Substitutions in a minibinder against an SRPBCC domain-containing protein

The target is an SRPBCC domain-containing protein from Pseudomonadota.

Target sequence: MNAPAKAGIRPELTIKRIFDAPRTLVYACWTDEDHTKHWFFPKDFTVPFAESDIRPGGRYRSCLRAPDGTDHWVGGVYRELVPPEKIVFTHAWQDEAGNAEHETLVTITLKDLGGDRTELTFHQAYFLSEASREGHAGGWNETFDELQGYLAGKVAGR

Starting binder sequence: MPEENMTPEQRYLKRLRDSVRRSMRRTRRAAAEAPGDPEVQRRAAAALAFLEMLYEHFNSLLRQ

Structure prediction before any mutation:
């Protein structure tokens, strides 16, 4: 008699970053499409479509167009918004019709460090595999480097 | 896997994965056509890292 396969422990990802920007601006970078479009998506991709309904239960969806012209869809549902300190949303890769076969859960927590500095804690749970977690970790770290540059420009333009 | 034995969900996931694979091939080709341009090489490598993550995501779903 074979024991059932061990219950899968879904990998998780945590990233912490300190940004030299006020917490309200960092929060807006996640919740205002006019900011999000400048840093959130992979470098050298374009975003021909992005739509969000920034409220609990609201849906968001974006089209990421690769340099070769191929479209990749991502979206989810906002679960919780506590301005300016917490954002919770689901995250899934979708087909063109908006269907997804797997979701993860993203939690953003922002701590005001004083002096117009903010600590961001990024947590993403329920990855399918360690390989998926590692790939997303690489992607999010590059994305947060872009956010750092974007925020530096915004702060300098005060 | 023969298509007649795939569920509708598996066929859909395969289409998505294969679309990512095609995107990766085109990205590699574009980089190969500009071998002496370090910026093109850097941008292609960044795009490929993202596309490889997506490929593994869909491929993992197909293996469940």
């Amino acid at each position: 008699m074979n024991a059932p396969a061990k219950a899968g422990i879904r990998p998780e990802l945590t990233i912490k970053r300190i940004f030299d920007a006020p917490r309200t601006l960092v929060y807006a970078c996640w919740t205002d499409e006019d900011h999000t479009k400048h840093w959130f998506f992979p470098k050298d991709f374009t975003v021909p479509f992005a739509e969000s309904d920034i409220r609990p239960g609201g849906r968001y969806r974006s089209c990421l167009r690769a340099p070769d012209g191929t479209d990749h869809w991502v979206g989810g549902v906002y679960r919780e918004l506590v301005p300016p300190e917490k954002i919770v949303f689901t995250h899934a890769w979708q087909d063109e019709a908006g269907n997804a076969e797997h979701e993860t859960l993203v939690t953003i927590t922002l701590k005001d460090l004083g002096g117009d500095r903010t600590e961001l804690t990024f947590h993403q749970a329920y990855f399918l595999s360690e390989a998926s977690r590692e790939g997303h970790a690489g992607g999010w770290n590059e994305t947060f480097d872009e956010l750092q540059g974007y925020l530096a420009g915004k702060v300098a333009g005060r | 896997m023969p298509e007649e034995n795939m569920t509708p969900e598996q066929r859909y996931l395969k289409r998505l994965r294969d679309s990512v694979r095609r995107s990766m091939r085109r990205t590699r080709r574009a980089a190969a056509e500009a071998p002496g341009d370090p910026e093109v090489q850097r941008r292609a490598a960044a795009a490929l890292a993202f596309l490889e993550m997506l490929y593994e995501h869909f491929n993992s779903l197909l293996r469940q």

Every structure and every change in binding described here is a computational prediction, unconfirmed by measurement.

1. What follows from changing alanine 47 to serine in the binder's second helix? Predicted affinity falls, and the starting design remains the incumbent. Ala47 rests against the target's Pro67, a nonpolar contact that may suit a methyl group better than a hydroxyl. The variant cannot be placed reliably on the target, so the serine's contacts are unknown.

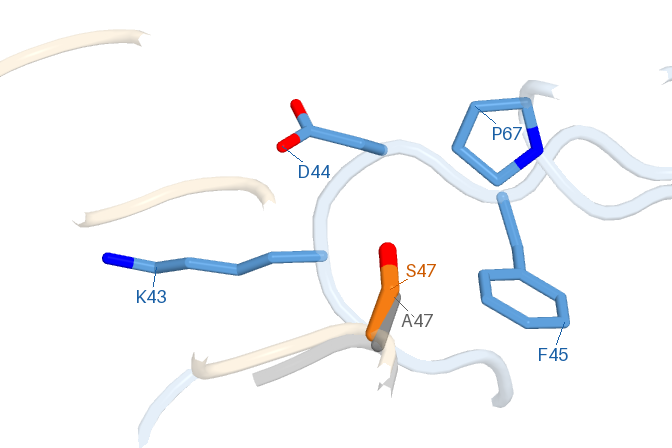
Alanine 47 to serine, with the old side chain gray, the new one orange, and target residues Lys43, Asp44, Phe45 and Pro67 blue. Here and below, any dashes link polar atoms that lie close in one sampled model; the text goes by what most predictions agree on, which may be fewer bonds.

2. How does the binder fare with leucine 16 to valine and phenylalanine 50 to tyrosine? It comes out behind in the prediction, and both substitutions are dropped. Leu16, in the first helix, touches target Asp95, while Phe50 nestles among target Pro42, Phe45, Leu64 and Trp93. Valine may fall short, or a hydroxyl may be costly to bury, but no dependable structure emerges to show either.

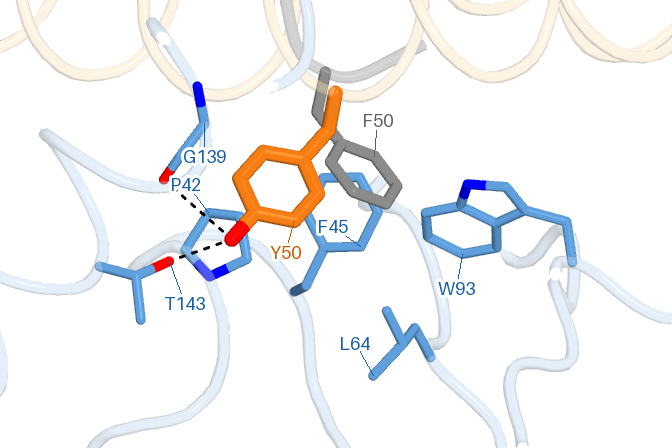
Phenylalanine 50 to tyrosine, among target Pro42, Phe45, Leu64 and Trp93.

3. What does leucine 54 to phenylalanine do in the second helix? It is expected to reduce affinity, so the incumbent stands. Leu54 lies against target His72 and Trp93. A rigid ring may be too bulky beside those two, although the variant's placement is too uncertain to show a clash.

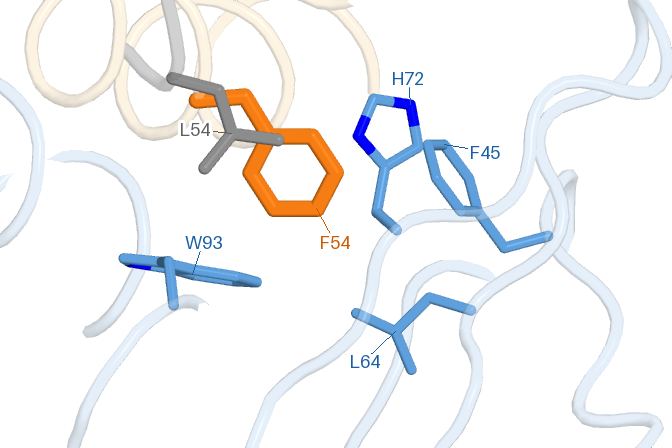
Leucine 54 to phenylalanine, near target His72 and Trp93.

4. What if serine 23 to histidine is paired with methionine 53 to leucine? Predicted affinity falls sharply, and neither is kept. Binder Ser23 hydrogen-bonds to target Asp68 and touches Thr70, while Met53 lies along target Trp93, Gly135 and His136. Histidine may crowd a small polar site, and branched leucine may fit less well than flexible methionine. Both ideas are inferences, as the variant has no trustworthy model.

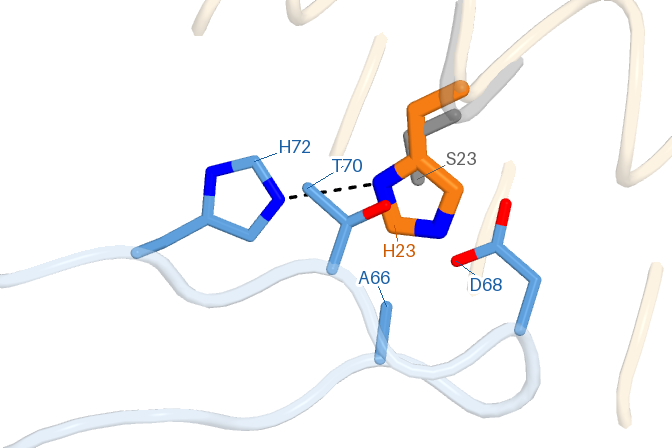
Serine 23 to histidine, near target Asp68, Thr70 and His72.

5. What comes of phenylalanine 50 to tryptophan with methionine 53 to glutamine? The pair is predicted to destabilize the complex greatly and is discarded. Both original side chains meet the hydrophobic patch around target Trp93. Their replacements cannot be located with confidence, but enlarging one and making the other polar could spoil that packing.

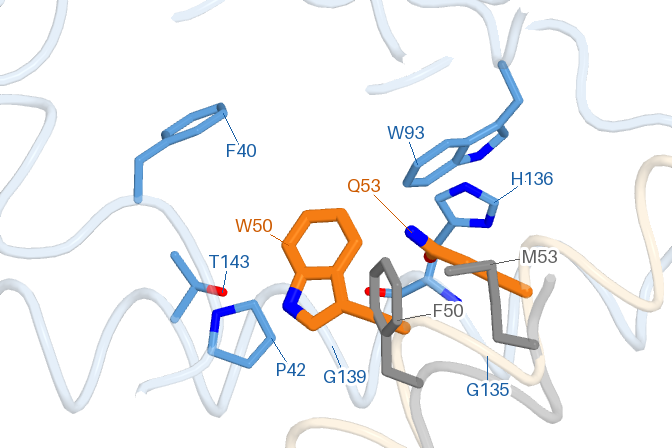
Phenylalanine 50 to tryptophan and methionine 53 to glutamine, with target Pro42, Trp93, Gly135 and His136.

6. How does glutamate 9 to arginine, in the first helix, affect the design? It is expected to enhance affinity, and the variant becomes the incumbent. Binder Glu9 sits against target Glu101, bringing two acidic groups together. Arg9 keeps the contact and adds a salt bridge, which probably turns repulsion into attraction.

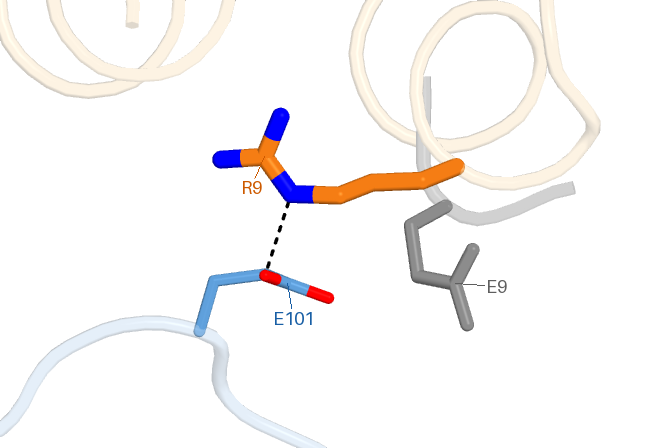
Glutamate 9 to arginine, beside target Glu101.

7. Where do tyrosine 12 to isoleucine and leucine 51 to arginine leave the binder? It comes out far behind in the prediction, and the incumbent stays. Tyr12 hydrogen-bonds to target Asp95, and Leu51 leans on target His72. Isoleucine cannot make that bond, and arginine brings charge to a nonpolar contact. Either could contribute, and the variant's binding arrangement is unresolved.

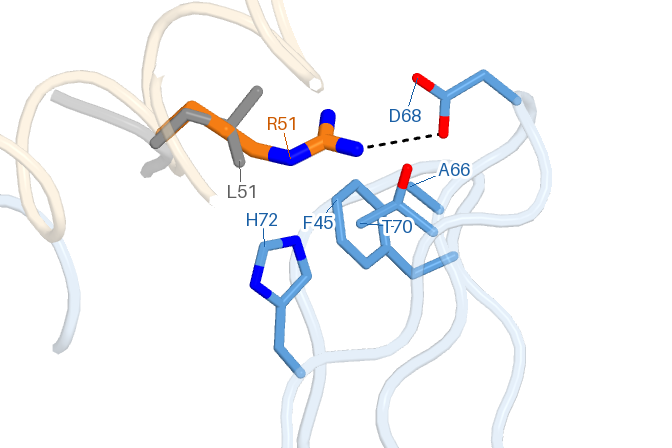
Leucine 51 to arginine, near target Phe45, Asp68 and His72.

8. What is the effect of phenylalanine 58 to tyrosine in the second helix? Predicted affinity rises, and the substitution is carried forward. Phe58 only grazes target Trp93, whereas Tyr58 meets target His72 and hydrogen-bonds to it. The binder also shifts: Leu16 moves from target Asp95 to His72, Ser19 bonds to target Asp68 and Thr70, and Ser23 lets go of them. The gain may reflect both the added hydroxyl and this repositioning.

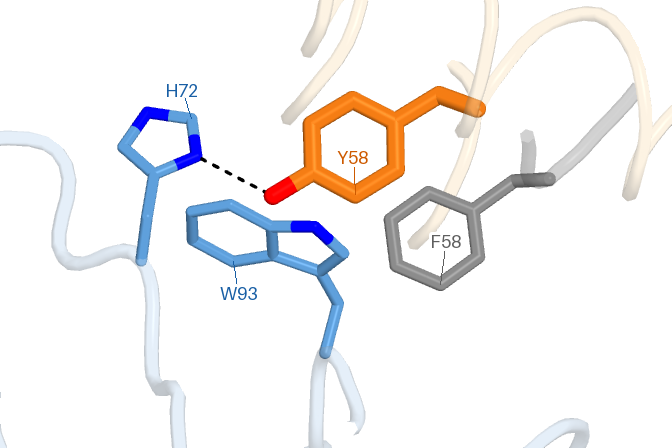
Phenylalanine 58 to tyrosine, with target His72 and Trp93.

9. What happens with arginine 9 to lysine plus alanine 45 to serine? Predicted affinity is essentially unchanged, so the incumbent is retained. Lys9 preserves the salt bridge to target Glu101, suggesting that either positive side chain can serve. Ser45, like the alanine, only brushes target Glu142, though neighbouring binder Ala46 gains a contact there.

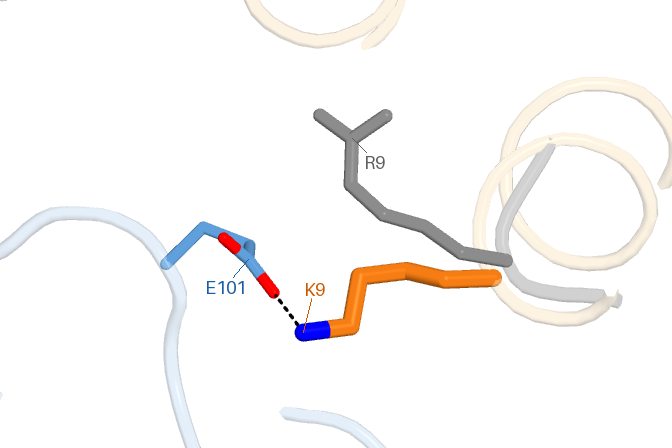
Arginine 9 to lysine, beside target Glu101.

10. What does arginine 9 to glutamate do with Tyr58 in place? It is expected to reduce affinity greatly, and Arg9 stays. The salt bridge disappears, and Glu9 scarcely reaches target Glu101. The binder shifts, giving up the Ser19 hydrogen bonds while Tyr12 bonds to target Asp95 and Ser23 to target Asp68. Together with steps 6 and 9, this points to charge as what matters at binder position 9.

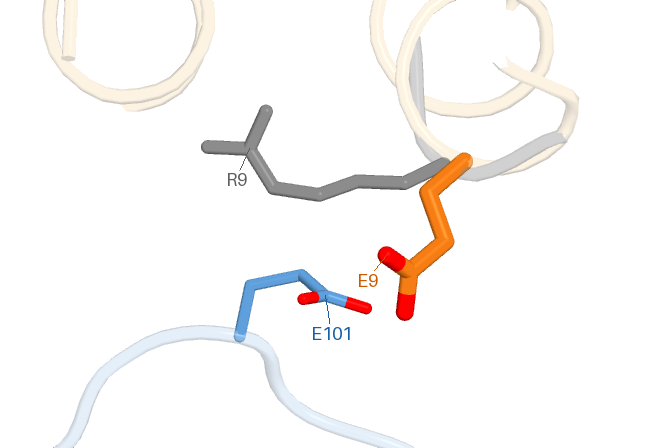
Arginine 9 to glutamate near target Glu101, with the old binder overlaid on the new pose.

11. How does tyrosine 58 to serine turn out? Predicted affinity falls steeply, and the tyrosine is kept. Serine also has a hydroxyl, but it is probably too short to reach target His72 and has no ring to lay against it. No reliable model of the variant is available to check this.

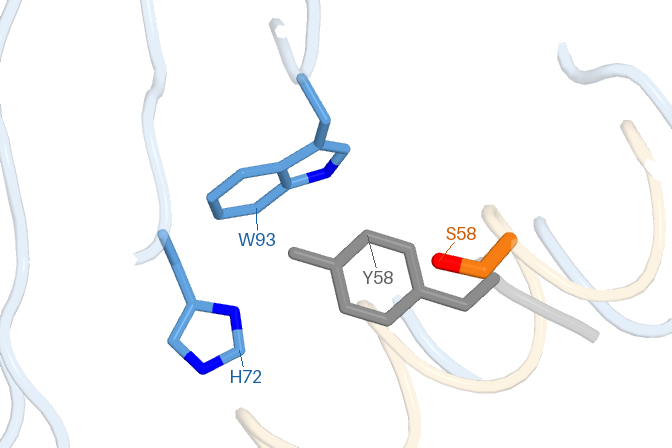
Tyrosine 58 to serine, with target His72 and Trp93.

12. What results from tyrosine 12 to arginine together with histidine 57 to aspartate? The pair is predicted to stabilize the complex, giving a new incumbent. Where Tyr12 rests on target Asp95, Arg12 forms salt bridges with both Asp95 and Glu101. Asp57 keeps the histidine's contact with target Trp93 and adds hydrogen bonds to Trp93, Ser132 and His136. The binder shifts too, with Ser23 replacing Ser19 at target Asp68. Both substitutions gain polar partners, so neither can take sole credit.

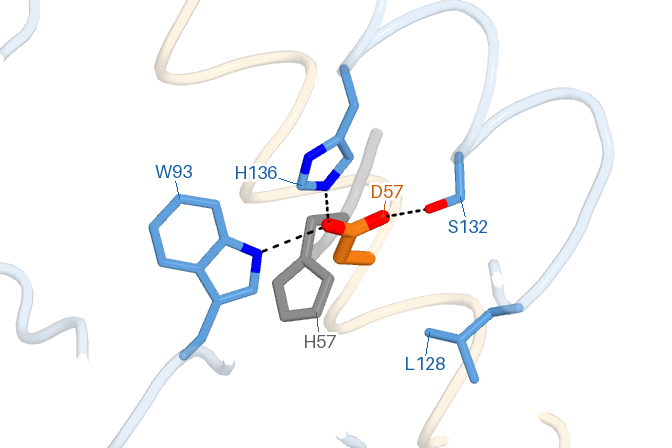
Histidine 57 to aspartate, among target Trp93, Leu128, Ser132 and His136.

13. How do leucine 13 to tryptophan and leucine 54 to proline fare? They come out ahead in the prediction, and both are adopted. Trp13 retains the contact with target Glu101 and adds a hydrogen bond, which leucine's side chain cannot make. Pro54 still touches target Trp93 but leaves His72. Elsewhere, binder Arg15 pairs with target Glu96, and Ala46 and Ala49 settle against target Glu142. Proline usually strains a helix, and whether it helps here or is merely tolerated is unclear.

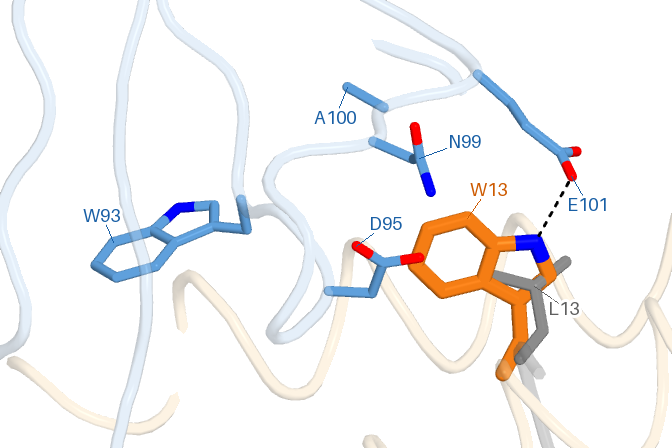
Leucine 13 to tryptophan, near target Asp95, Asn99 and Glu101.

14. What follows from arginine 63 to alanine, near the binder's C-terminus? The prediction is about level, and the incumbent stands. Neither side chain makes a lasting contact with the target, which probably explains the indifference.

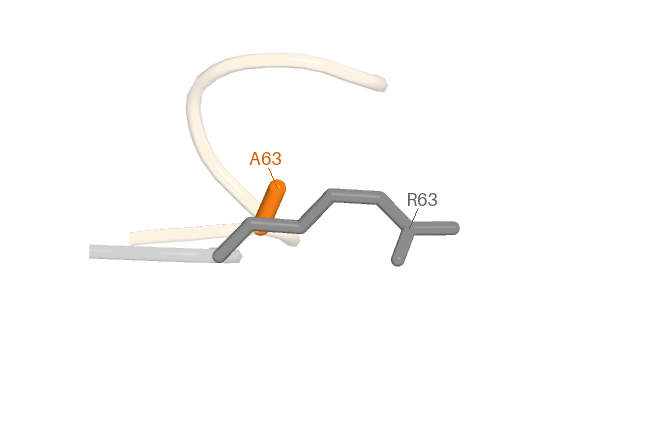
Arginine 63 to alanine, with no target residue close enough to draw.

15. What if phenylalanine 50 to isoleucine accompanies leucine 51 to valine? This step is predicted to destabilize the complex severely and is not kept. Phe50 fits among target Phe41, Pro42, Phe45, Leu64 and Trp93, and Leu51 covers target Phe45 and His72. Neither replacement holds a steady contact, and the binder moves, losing its salt bridge to target Glu96. Hydrophobicity alone seems insufficient: these smaller, beta-branched residues may fill the site poorly.

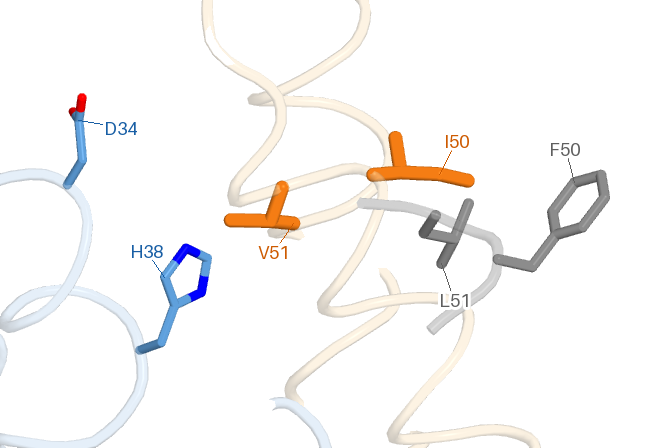
Phenylalanine 50 to isoleucine and leucine 51 to valine, with target Asp34 and His38 and the old binder overlaid on the new pose.

16. What comes of leucine 16 to phenylalanine with glutamate 56 to glycine? Predicted affinity falls, so both are set aside. Phe16 touches target Asp95 as leucine does, but Gly56 largely loses the glutamate's contact with target Ala131 and Ser132. Binder Arg26 also loses its salt bridge to target Asp68, and Tyr58 its hydrogen bond to the target's Gln94 backbone. Glycine may loosen the helix, though the larger ring could share the blame.

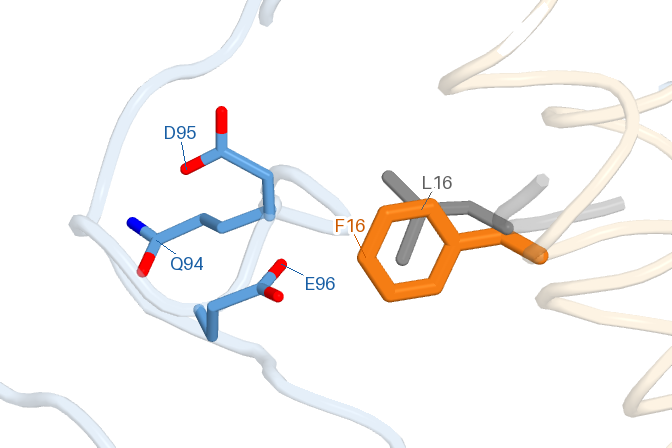
Leucine 16 to phenylalanine, beside target Gln94, Asp95 and Glu96.

17. What does leucine 61 to phenylalanine do in the second helix? Predicted affinity holds roughly steady, and Leu61 remains. Phe61 keeps the contact with target Leu128 and also reaches Glu101, while binder Trp13 gains contacts along the same loop. The salt bridge from Arg15 to target Glu96 is lost, however, so gains and losses may cancel.

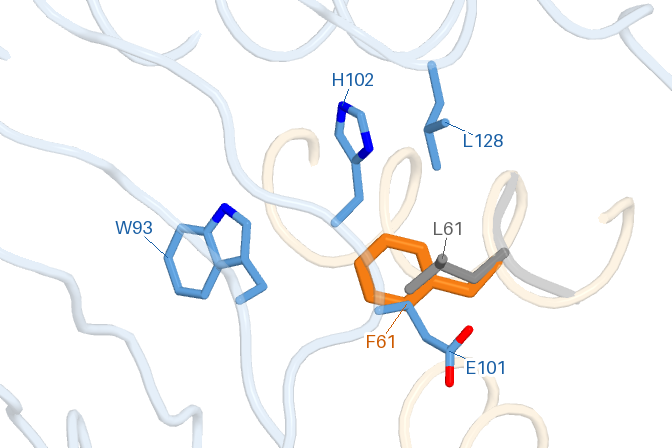
Leucine 61 to phenylalanine, among target Trp93, Glu101, His102 and Leu128.

The best design overall is the incumbent from step 13, which comes out far ahead of the start in the prediction and has a confidently modelled interface. It carries Arg9, Arg12, Trp13, Pro54, Asp57 and Tyr58.

Final binder sequence: MPEENMTPRQRRWKRLRDSVRRSMRRTRRAAAEAPGDPEVQRRAAAALAFLEMPYEDYNSLLRQ

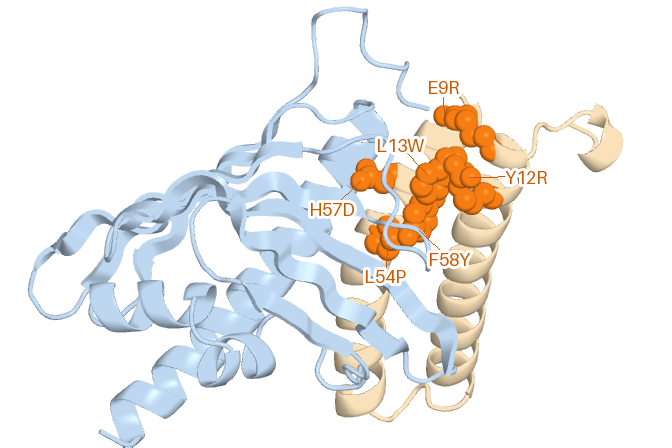
The final complex, with the target pale blue, the binder pale orange, and side chains that differ from the start as orange spheres.

Against this target, the predictions favor a first helix that offers positive charge to the acidic loop bearing Asp95, Glu96 and Glu101. The clearest case is arginine at binder position 9, where lysine also appears to serve. Arg12 and the hydrogen-bond donor Trp13 fit the same pattern, although each arrives with a second substitution. Farther along, Ser23 and Arg26 supply polar partners for target Asp68.

On the second helix, the predictions favor keeping hydrophobic Phe50, Leu51 and Met53 over the patch around target Phe45 and Trp93, though these are only varied in paired substitutions. At its rim they favor side chains that both make contact and hydrogen-bond: in the final model, Asp57 bonds to target Ser132 and Tyr58 to the target's Gln94 backbone. The single substitutions to avoid in the binder are glutamate at 9, serine at 47 or 58, and phenylalanine at 54. Paired results also warn against resizing the hydrophobic trio or making it more polar, and against glycine at 56.